# Recognition of a LuxR family regulator by a helical minibinder

An isoleucine near the start of a helix offers its hydrocarbon side chain at one end of a site on the target, a LuxR family transcriptional regulator. Beside it lie a histidine and loops that mix nonpolar and charged residues. The partner is a 90-residue minibinder that meets this surface with its first and third helices.

Target sequence: MINIILADDHNIIRTSLKALIEKHEGIKVVAEVSDGSAVLELLEKGLKADIILSDILMPQLDGISLTSQIKARGYETKVVVLSILDDEKYASNAFVSGAFAYLSKDIEEDELLFCLQHVMKGKRYLSSNLCISILERFNTQLNMLAQKSSNKINFTEREINVLTLISEGLTNQEIADKLYLSRRTVESQREALISKTGTKNSASLVRFAMINGYVL

Starting binder: SDGVGTPAERKADDEKLVKVFIRFQRLIHRLKHGKPGLAYNISQLEDNLAALKELYARAEKKNKKELLALIRQAEAKLKISRKQLKKDNH

Here is the predicted structure of the unmutated complex.
């Protein structure tokens, strides 16, 4: 038996979710509340629950703040966030705060059931459509970085070697020793790289190289 | 139950209400955060508002207050968003 607290400030949604969830004999809604503060009150009074199924946008205490409070207070109850918000930043914030899952509100019944059972095993879950959206955005960012790098500056192998060692925090003498160069030559190549990239100093050179994908 | 229609029709209305509600919230969020496709999102919210009004007319008392609040929010957001669209097209 999975005991669930439903937290959502919209009666229409809570009623629909309860009906959907309680179709399954192994799952019971033990409380319904409209805000995160009410969840904490129930737990402090000794209500036993396995999962809190919570919306993000609630009055008093929102679902991310609730998740943080559950973790901070040491409750064993696992938080599953159910939200209309598709942006990956909301999902990321939920997991950082201690959530076990982040789900789209229009999630299909069988996926929701799978998620609840998966979370009971101590596993984490992100709904399928959000996973795909995050991967698509990540791939777009990688393509933009590759295009930006290919359109700007070509560095020689020597220049990449010097850039890399600068980014690792080596001194001019240490770089000179590694590359079998004089310290004066390394100083000159550092200044040439600063000039070639239009940066102000070694710190901004390293930042430029990292942002544009020239070094790890 | 004080809603309009048979039990089967009221069940169908409840299912439609959930879908319309979720879509309403997504459209409000997109408009609030300036997501691309302003004209398209306005058109979609207009369609969603029409659906909200139909559900409101058929709704049980327990849902009427919440539905009216959604209708008011949609109308207010459309007013602001139409002004923004006019500025973008100028």
């Amino acid at each position: 038996m999975i005991n669930i607290i439903l937290a959502d400030d919209h009666n229409i949604i809570r009623t629909s979710l309860k009906a959907l969830i309680e179709k399954h004999e192994g799952i019971k809604v033990v409380a319904e509340v409209s805000d995160g503060s009410a969840v904490l009150e129930l737990l402090e009074k000794g209500l036993k629950a396995d999962i809190i199924l919570s919306d993000i946008l609630m009055p008093q205490l929102d679902g991310i703040s609730l998740t943080s409070q559950i973790k901070a207070r040491g409750y064993e109850t696992k938080v599953v966030v159910l939200s209309i918000l598709d942006d990956e930043k909301y999902a990321s914030n939920a997991f950082v705060s201690g959530a076990f899952a982040y789900l789209s509100k229009d999630i299909e019944e069988d996926e929701l059931l799978f998620c609840l059972q998966h979370v009971m095993k101590g596993k984490r879950y992100l709904s399928s459509n959000l996973c795909i959206s995050i991967l698509e955005r990540f791939n777009t960012q990688l393509n933009m970085l590759a295009q930006k790098s290919s359109n700007k500056i070509n560095f020689t192998e020597r220049e990449i070697n010097v850039l890399t060692l600068i980014s690792e925090g080596l001194t001019n003498q240490e770089i000179a020793d590694k590359l079998y160069l004089s310290r004066r030559t390394v100083e000159s190549q550092r200044e040439a790289l600063i000039s070639k990239t239009g940066t102000k100093n070694s710190a901004s050179l390293v930042r430029f190289a990292m942002i544009n994908g020239y070094v790890l | 139950s004080d809603g309009v229609g048979t039990p089967a029709e009221r069940k169908a209305d409840d299912e439609k209400l959930v879908k319309v509600f979720i879509r309403f919230q997504r459209l409000i969020h997109r408009l609030k955060h300036g997501k691309p496709g302003l004209a398209y999102n306005i058109s979609q919210l207009e369609d969603n508002l029409a659906a909200l009004k139909e559900l409101y007319a058929r709704a049980e008392k327990k849902n009427k207050k919440e539905l009216l609040a959604l209708i008011r929010q949609a109308e207010a957001k459309l007013k602001i968003s139409r002004k923004q669209l006019k500025k973008d097209n100028h």

All structures and outcomes here are computed, and statements about binding reflect predicted interface quality, untested by experiment. Each mutant is built from the best design so far, called the working design, and compared with it.

## The middle of helix 1

Arg26Phe replaces a binder arginine that hydrogen-bonds to target Ser104 and forms a salt bridge with target Asp106. Predicted binding is reduced. The phenylalanine only grazes target Ile84, probably a poor return for the lost polar bonds, although binder Ile22 gains contact with target Ile13.

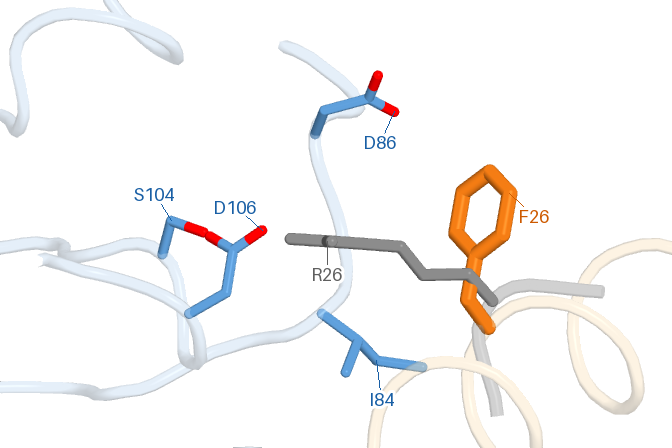
Arg26Phe near target Ile84, Asp86, Ser104 and Asp106, with the old side chain gray, the new one orange and target residues blue. The close-ups each come from a single predicted structure, whose polar contacts are dashed; a bond that most other predictions lack is treated as absent in the text.

Phe21Gln+Gln25Val changes a ring that rests against target His10, Ile12 and Ile13, and a glutamine that lies against target Ile84. This mutant is predicted to bind far worse. It cannot be placed reliably on the target. Putting a polar amide over the isoleucines is a plausible cause, but the valine may share the blame.

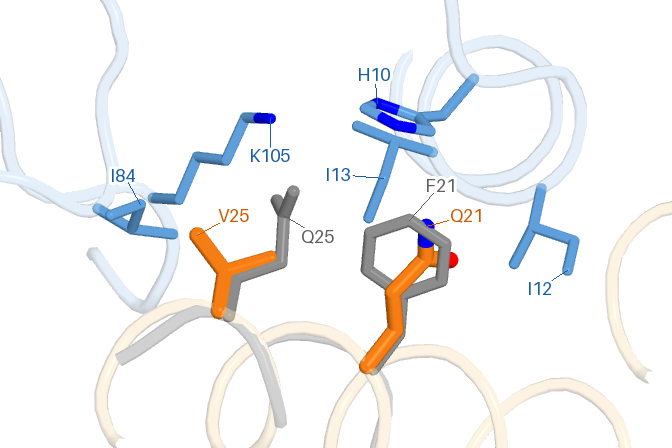
Phe21Gln+Gln25Val laid onto the earlier pose, with target His10, Ile12, Ile13, Ile84 and Lys105.

## Around target Ile12

In Asp14Phe+Glu66Trp, the original aspartate has no lasting target contact, while the glutamate, on helix 3, touches target His10 and Ile12 and hydrogen-bonds to the Ile12 backbone. Predicted binding is improved, and this becomes the working design. Phe14 covers target Ile12, Thr15 and Ser16, whereas Trp66 touches only Ile12. Binder Val18 gains contact with target Ile12 and Ser16, and binder Ile22 trades target Asp106 for Ile13. The newly covered surface probably outweighs the lost hydrogen bond.

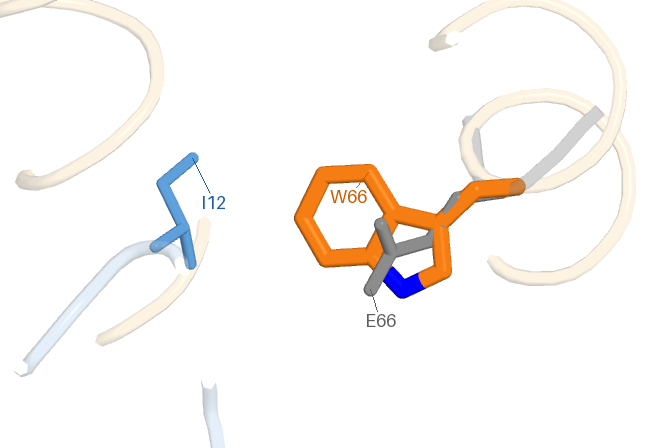
Glu66Trp beside target Ile12, with the old binder laid onto the new pose.

Leu67Thr+Arg82Lys alters two helix 3 residues that lack a consistent partner on the target. Predicted binding is essentially unchanged, and neither replacement is kept. The new side chains also stay out of steady contact.

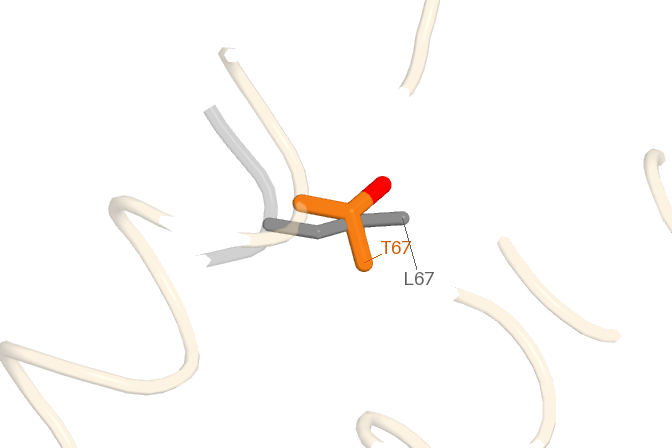
Leu67Thr, with no target residue near enough to draw.

Trp66Glu+Leu67Thr exchanges the tryptophan resting on target Ile12 for the original glutamate, and again replaces the noncontacting leucine. The mutant comes out far ahead in the prediction and becomes the working design, retaining Phe14. Glu66 lies against target His10, Asn11 and Ile12 and hydrogen-bonds to the backbone of the latter two. Thr67 skims target Ile12, which also gains binder Asn63 as a neighbor and loses Val18.

Backbone NH groups at the start of a helix lack partners within it, so they suit a carboxylate. Since Leu67Thr made little difference in the previous pair, the glutamate is the likelier source of the gain, and the earlier advance probably came despite the tryptophan.

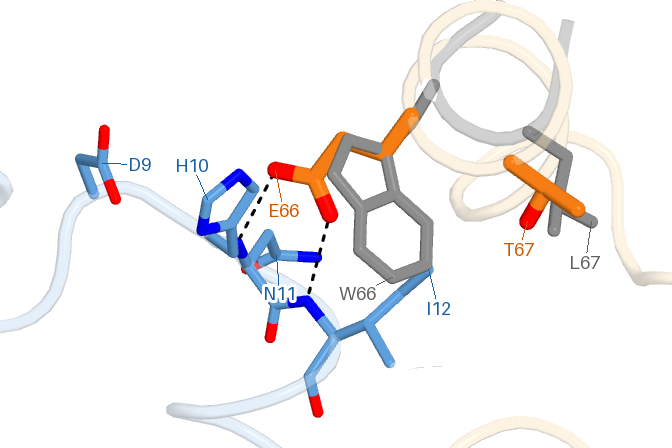
Trp66Glu+Leu67Thr near target Asp9, His10, Asn11 and Ile12, with the old binder laid onto the new pose.

## The contact face of helix 1

Phe21Leu+Arg26Lys replaces the ring over target His10, Ile12 and Ile13, along with the arginine, which now bonds to the backbone of target Ile84 while pairing with Asp106. Predicted affinity is lower. Leu21 keeps the same neighbors, and Lys26 keeps the salt bridge but meets Ile84 without a hydrogen bond. Binder Gln25 and His29 gain contacts with target Lys105 and Ile84, respectively, while binder Ile22 loses target Ile13. Side-chain shape may matter here beyond hydrophobicity and charge.

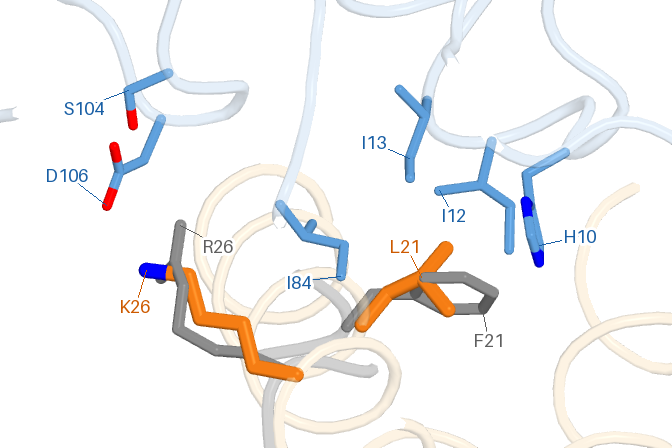
Phe21Leu+Arg26Lys with target His10, Ile12, Ile13, Ile84, Ser104 and Asp106.

Leu17Gln puts an amide in place of a binder leucine that leans on target Ile12. Predicted binding is much weaker, and no dependable arrangement of the complex emerges. This single replacement suggests that the position needs a well-fitted nonpolar group.

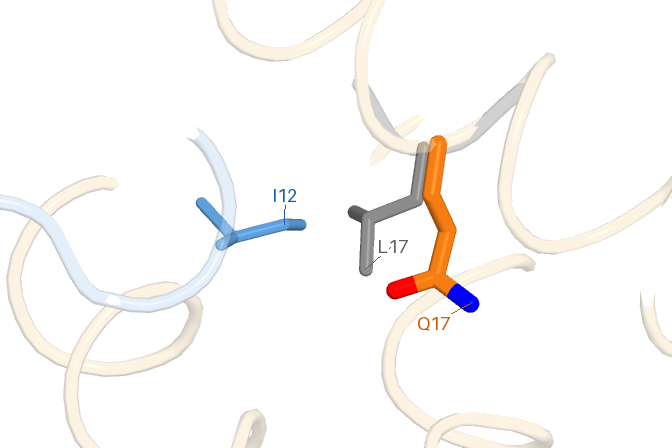
Leu17Gln beside target Ile12.

Leu17Phe+Lys62Arg gives that same neighbor of target Ile12 an aromatic ring, and changes a binder lysine that brushes target Asn11. The mutant falls far behind in the prediction, again with its placement uncertain. Hydrophobicity alone may be insufficient at position 17, where a ring could be too bulky, although Arg62 may also contribute.

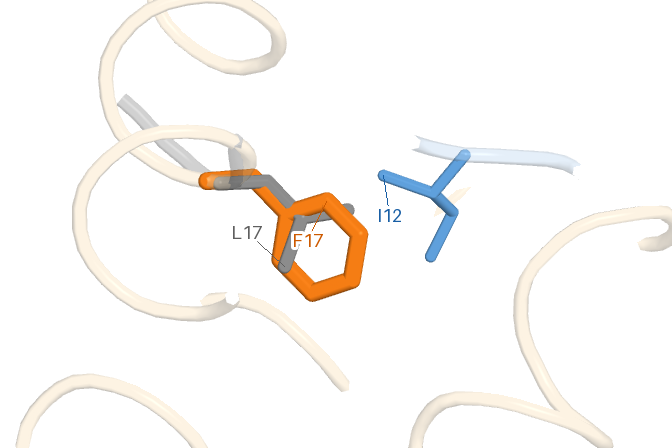
Leu17Phe laid onto the earlier pose, beside target Ile12.

Gln25Ile+Arg26Met makes two adjacent binder positions nonpolar. The glutamine hydrogen-bonds to target His10 and touches Ile84, and the arginine links target Ile84 and Asp106. Predicted binding is reduced. Ile25 rests against His10 and Met26 against Ile84, but simple contact apparently cannot make up for the hydrogen bonds and salt bridge.

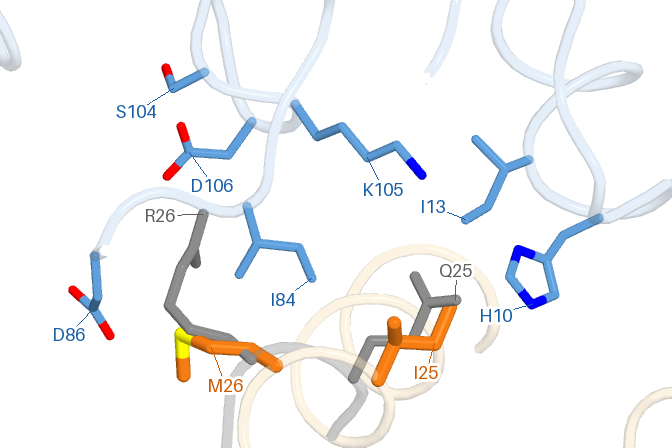
Gln25Ile+Arg26Met among target residues including His10, Ile84 and Asp106.

## The binder's tail and the target's loops

His90Asn changes the binder's terminal residue, which makes no sustained contact with the target. Predicted affinity stays about level, and the working design stands. The asparagine is equally uninvolved in the interface.

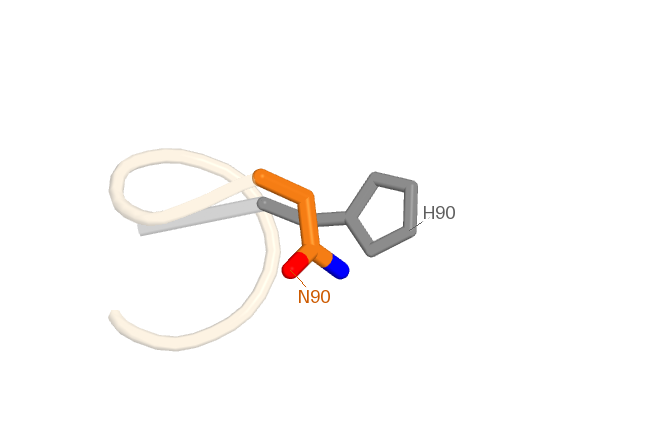
His90Asn, with no target residue close enough to show.

Ile22Val+Gln25Ala shortens an isoleucine that touches target Ile13 and Lys105, and the glutamine that spans target His10 and Ile84. The pair is predicted to bind far worse. Val22 reaches only Lys105 and Ala25 only Ile84, though binder Arg26 adds a hydrogen bond to target Ser104. Looser packing at Ile13, the missing His10 bond, or both could account for the drop.

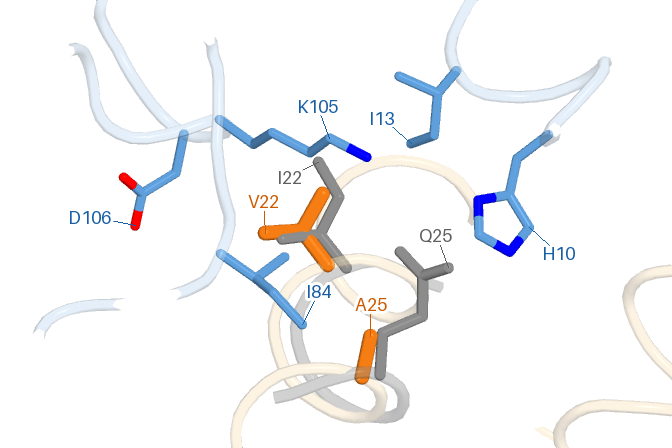
Ile22Val+Gln25Ala with target His10, Ile13, Ile84, Lys105 and Asp106.

Lys19Ala+His29Arg replaces a lysine with no regular target partner and a histidine that sits against target Leu85. Predicted affinity is much lower. Yet Arg29 retains Leu85 and hydrogen-bonds to target Tyr90, and binder Arg26 gains interactions with target Ile84 and Ser104. The contacts do not explain this result.

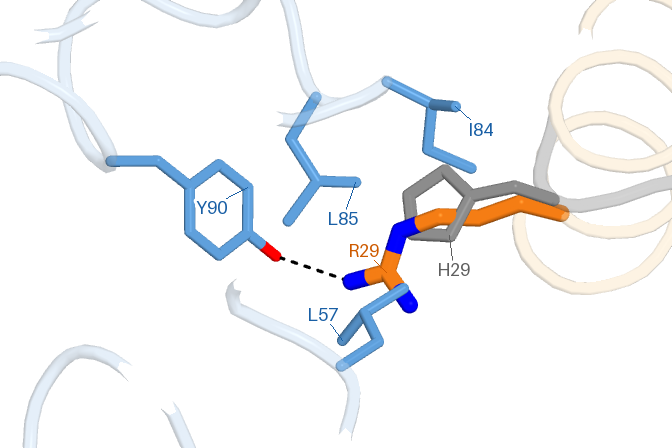
His29Arg with target Leu57, Ile84, Leu85 and Tyr90.

## Along helix 3

In Asn63Met+Glu66Gln, the outgoing asparagine touches target Ile12, and the glutamate caps the backbone of target Asn11 and Ile12. Predicted binding is sharply reduced. Met63 still meets Ile12, joined by binder Val18, but Gln66 keeps only the Ile12 backbone bond. A neutral amide probably caps the helix less well, though the methionine's effect cannot be separated.

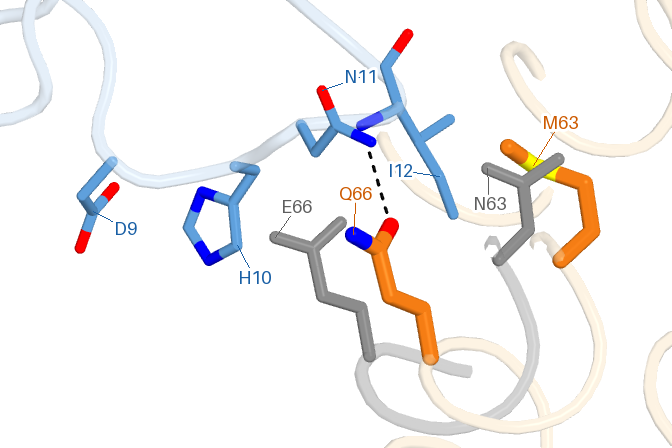
Asn63Met+Glu66Gln near target Asp9, His10, Asn11 and Ile12.

Phe21Leu+Glu66Leu substitutes leucine for both the ring over target His10, Ile12 and Ile13 and the glutamate bonded to the target backbone. This mutant comes out far behind in the prediction, with no trustworthy binding geometry. A leucine side chain cannot accept hydrogen bonds, and that loss at position 66 may compound a poorer fit at 21.

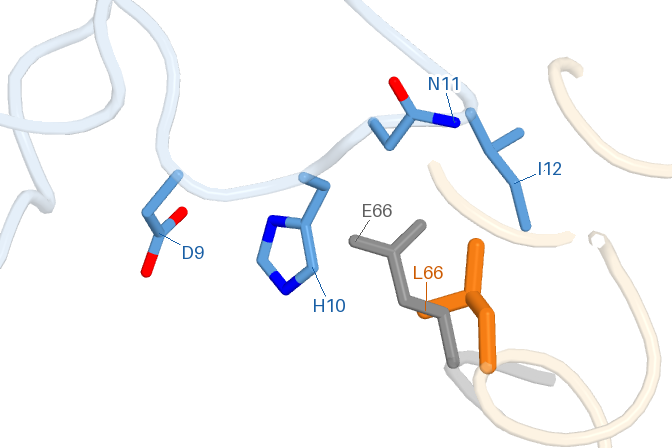
Glu66Leu laid onto the earlier pose, with target Asp9, His10, Asn11 and Ile12.

Lys77Gln removes a positive charge from a binder position without persistent target contact. Predicted binding is stronger, and the replacement enters the working design. The glutamine has no steady partner either, so direct contacts offer no explanation.

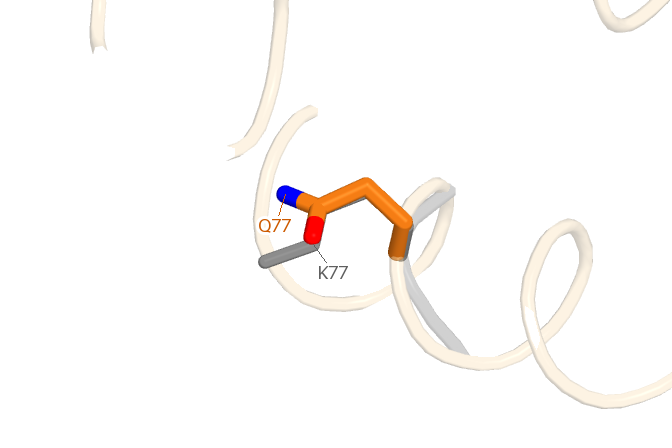
Lys77Gln, with no target residue within drawing distance.

Glu66Asp+Arg72Lys shortens the acid lying against target His10, Asn11 and Ile12, and changes an arginine outside the interface. The mutant is predicted to bind worse. Asp66 preserves the backbone hydrogen bonds but nestles only against His10, and Lys72 makes no steady contact. Glutamate's extra methylene may allow it to cap and pack at once.

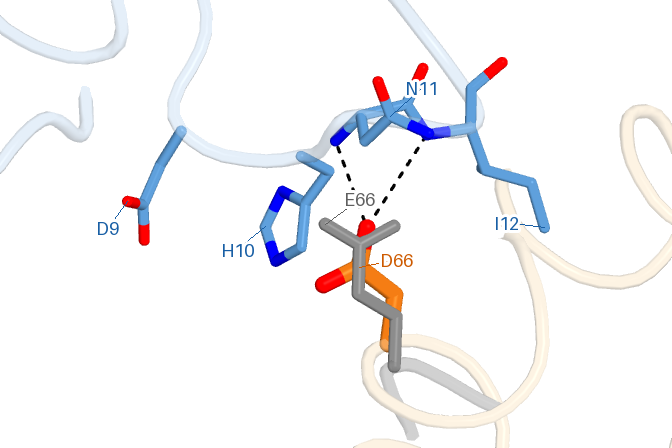
Glu66Asp near target Asp9, His10, Asn11 and Ile12.

## Beside target Asp106

Arg26Glu reverses the charge of the binder residue that pairs with target Asp106 and bonds to the Ile84 backbone. Predicted binding is weaker. The glutamate makes only glancing contact with Ile84. It can neither pair with aspartate nor donate a hydrogen bond to a backbone carbonyl, which likely explains the loss.

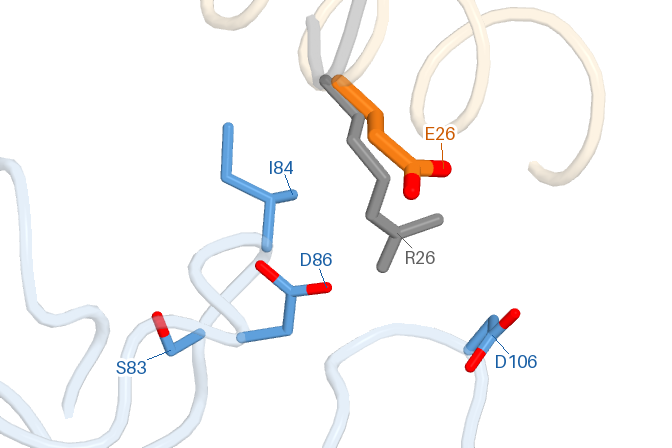
Arg26Glu with target Ser83, Ile84, Asp86 and Asp106.

## The whole interface

The best design overall carries Asp14Phe+Leu67Thr+Lys77Gln. It is predicted to bind far better than the starting binder, and its interface is modelled with confidence.

Final binder: SDGVGTPAERKADFEKLVKVFIRFQRLIHRLKHGKPGLAYNISQLEDNLAALKELYARAEKKNKKETLALIRQAEAQLKISRKQLKKDNH

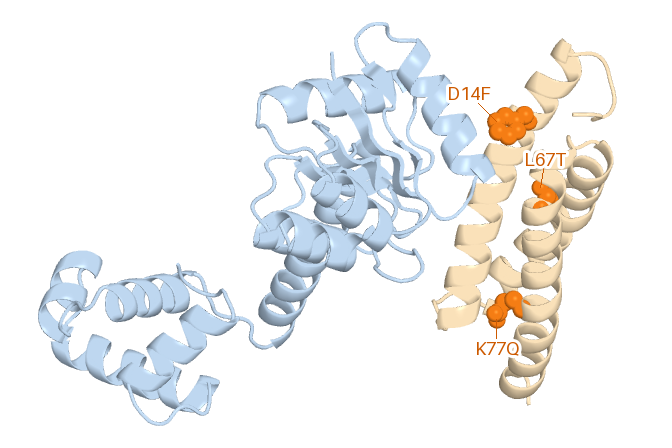
The final complex, with the target pale blue, the binder pale orange and side chains that differ from the start as orange spheres.

The predictions favor a binder that surrounds target Ile12 with fitted nonpolar groups: phenylalanine at binder position 14, leucine at 17 and phenylalanine at 21, with isoleucine at 22 reaching target Ile13. At position 66 they favor glutamate, whose charge and length appear to suit the backbone of target Asn11 and Ile12.

Toward the target's loops, the preference turns polar. Binder Gln25 bonds to target His10, and binder Arg26 joins the target's Ile84 backbone to Asp106. Binder His29 lies against target Leu85, while binder Arg30 and Lys35, never varied, pair with target Asp86 and Asp87, although Lys35 also sits near the like charge of target Lys89. Away from the interface, glutamine is preferred to lysine at 77 for reasons that remain unclear.

Single replacements argue against glutamine at 17 and against phenylalanine or glutamate at 26. With less certainty, paired replacements argue against a ring at 17, smaller side chains at 21, 22 and 25, arginine at 29, and a neutral or shorter residue at 66. Overall, the predictions favor close nonpolar cover for the target's isoleucines, with the neighboring hydrogen bonds and salt bridges intact.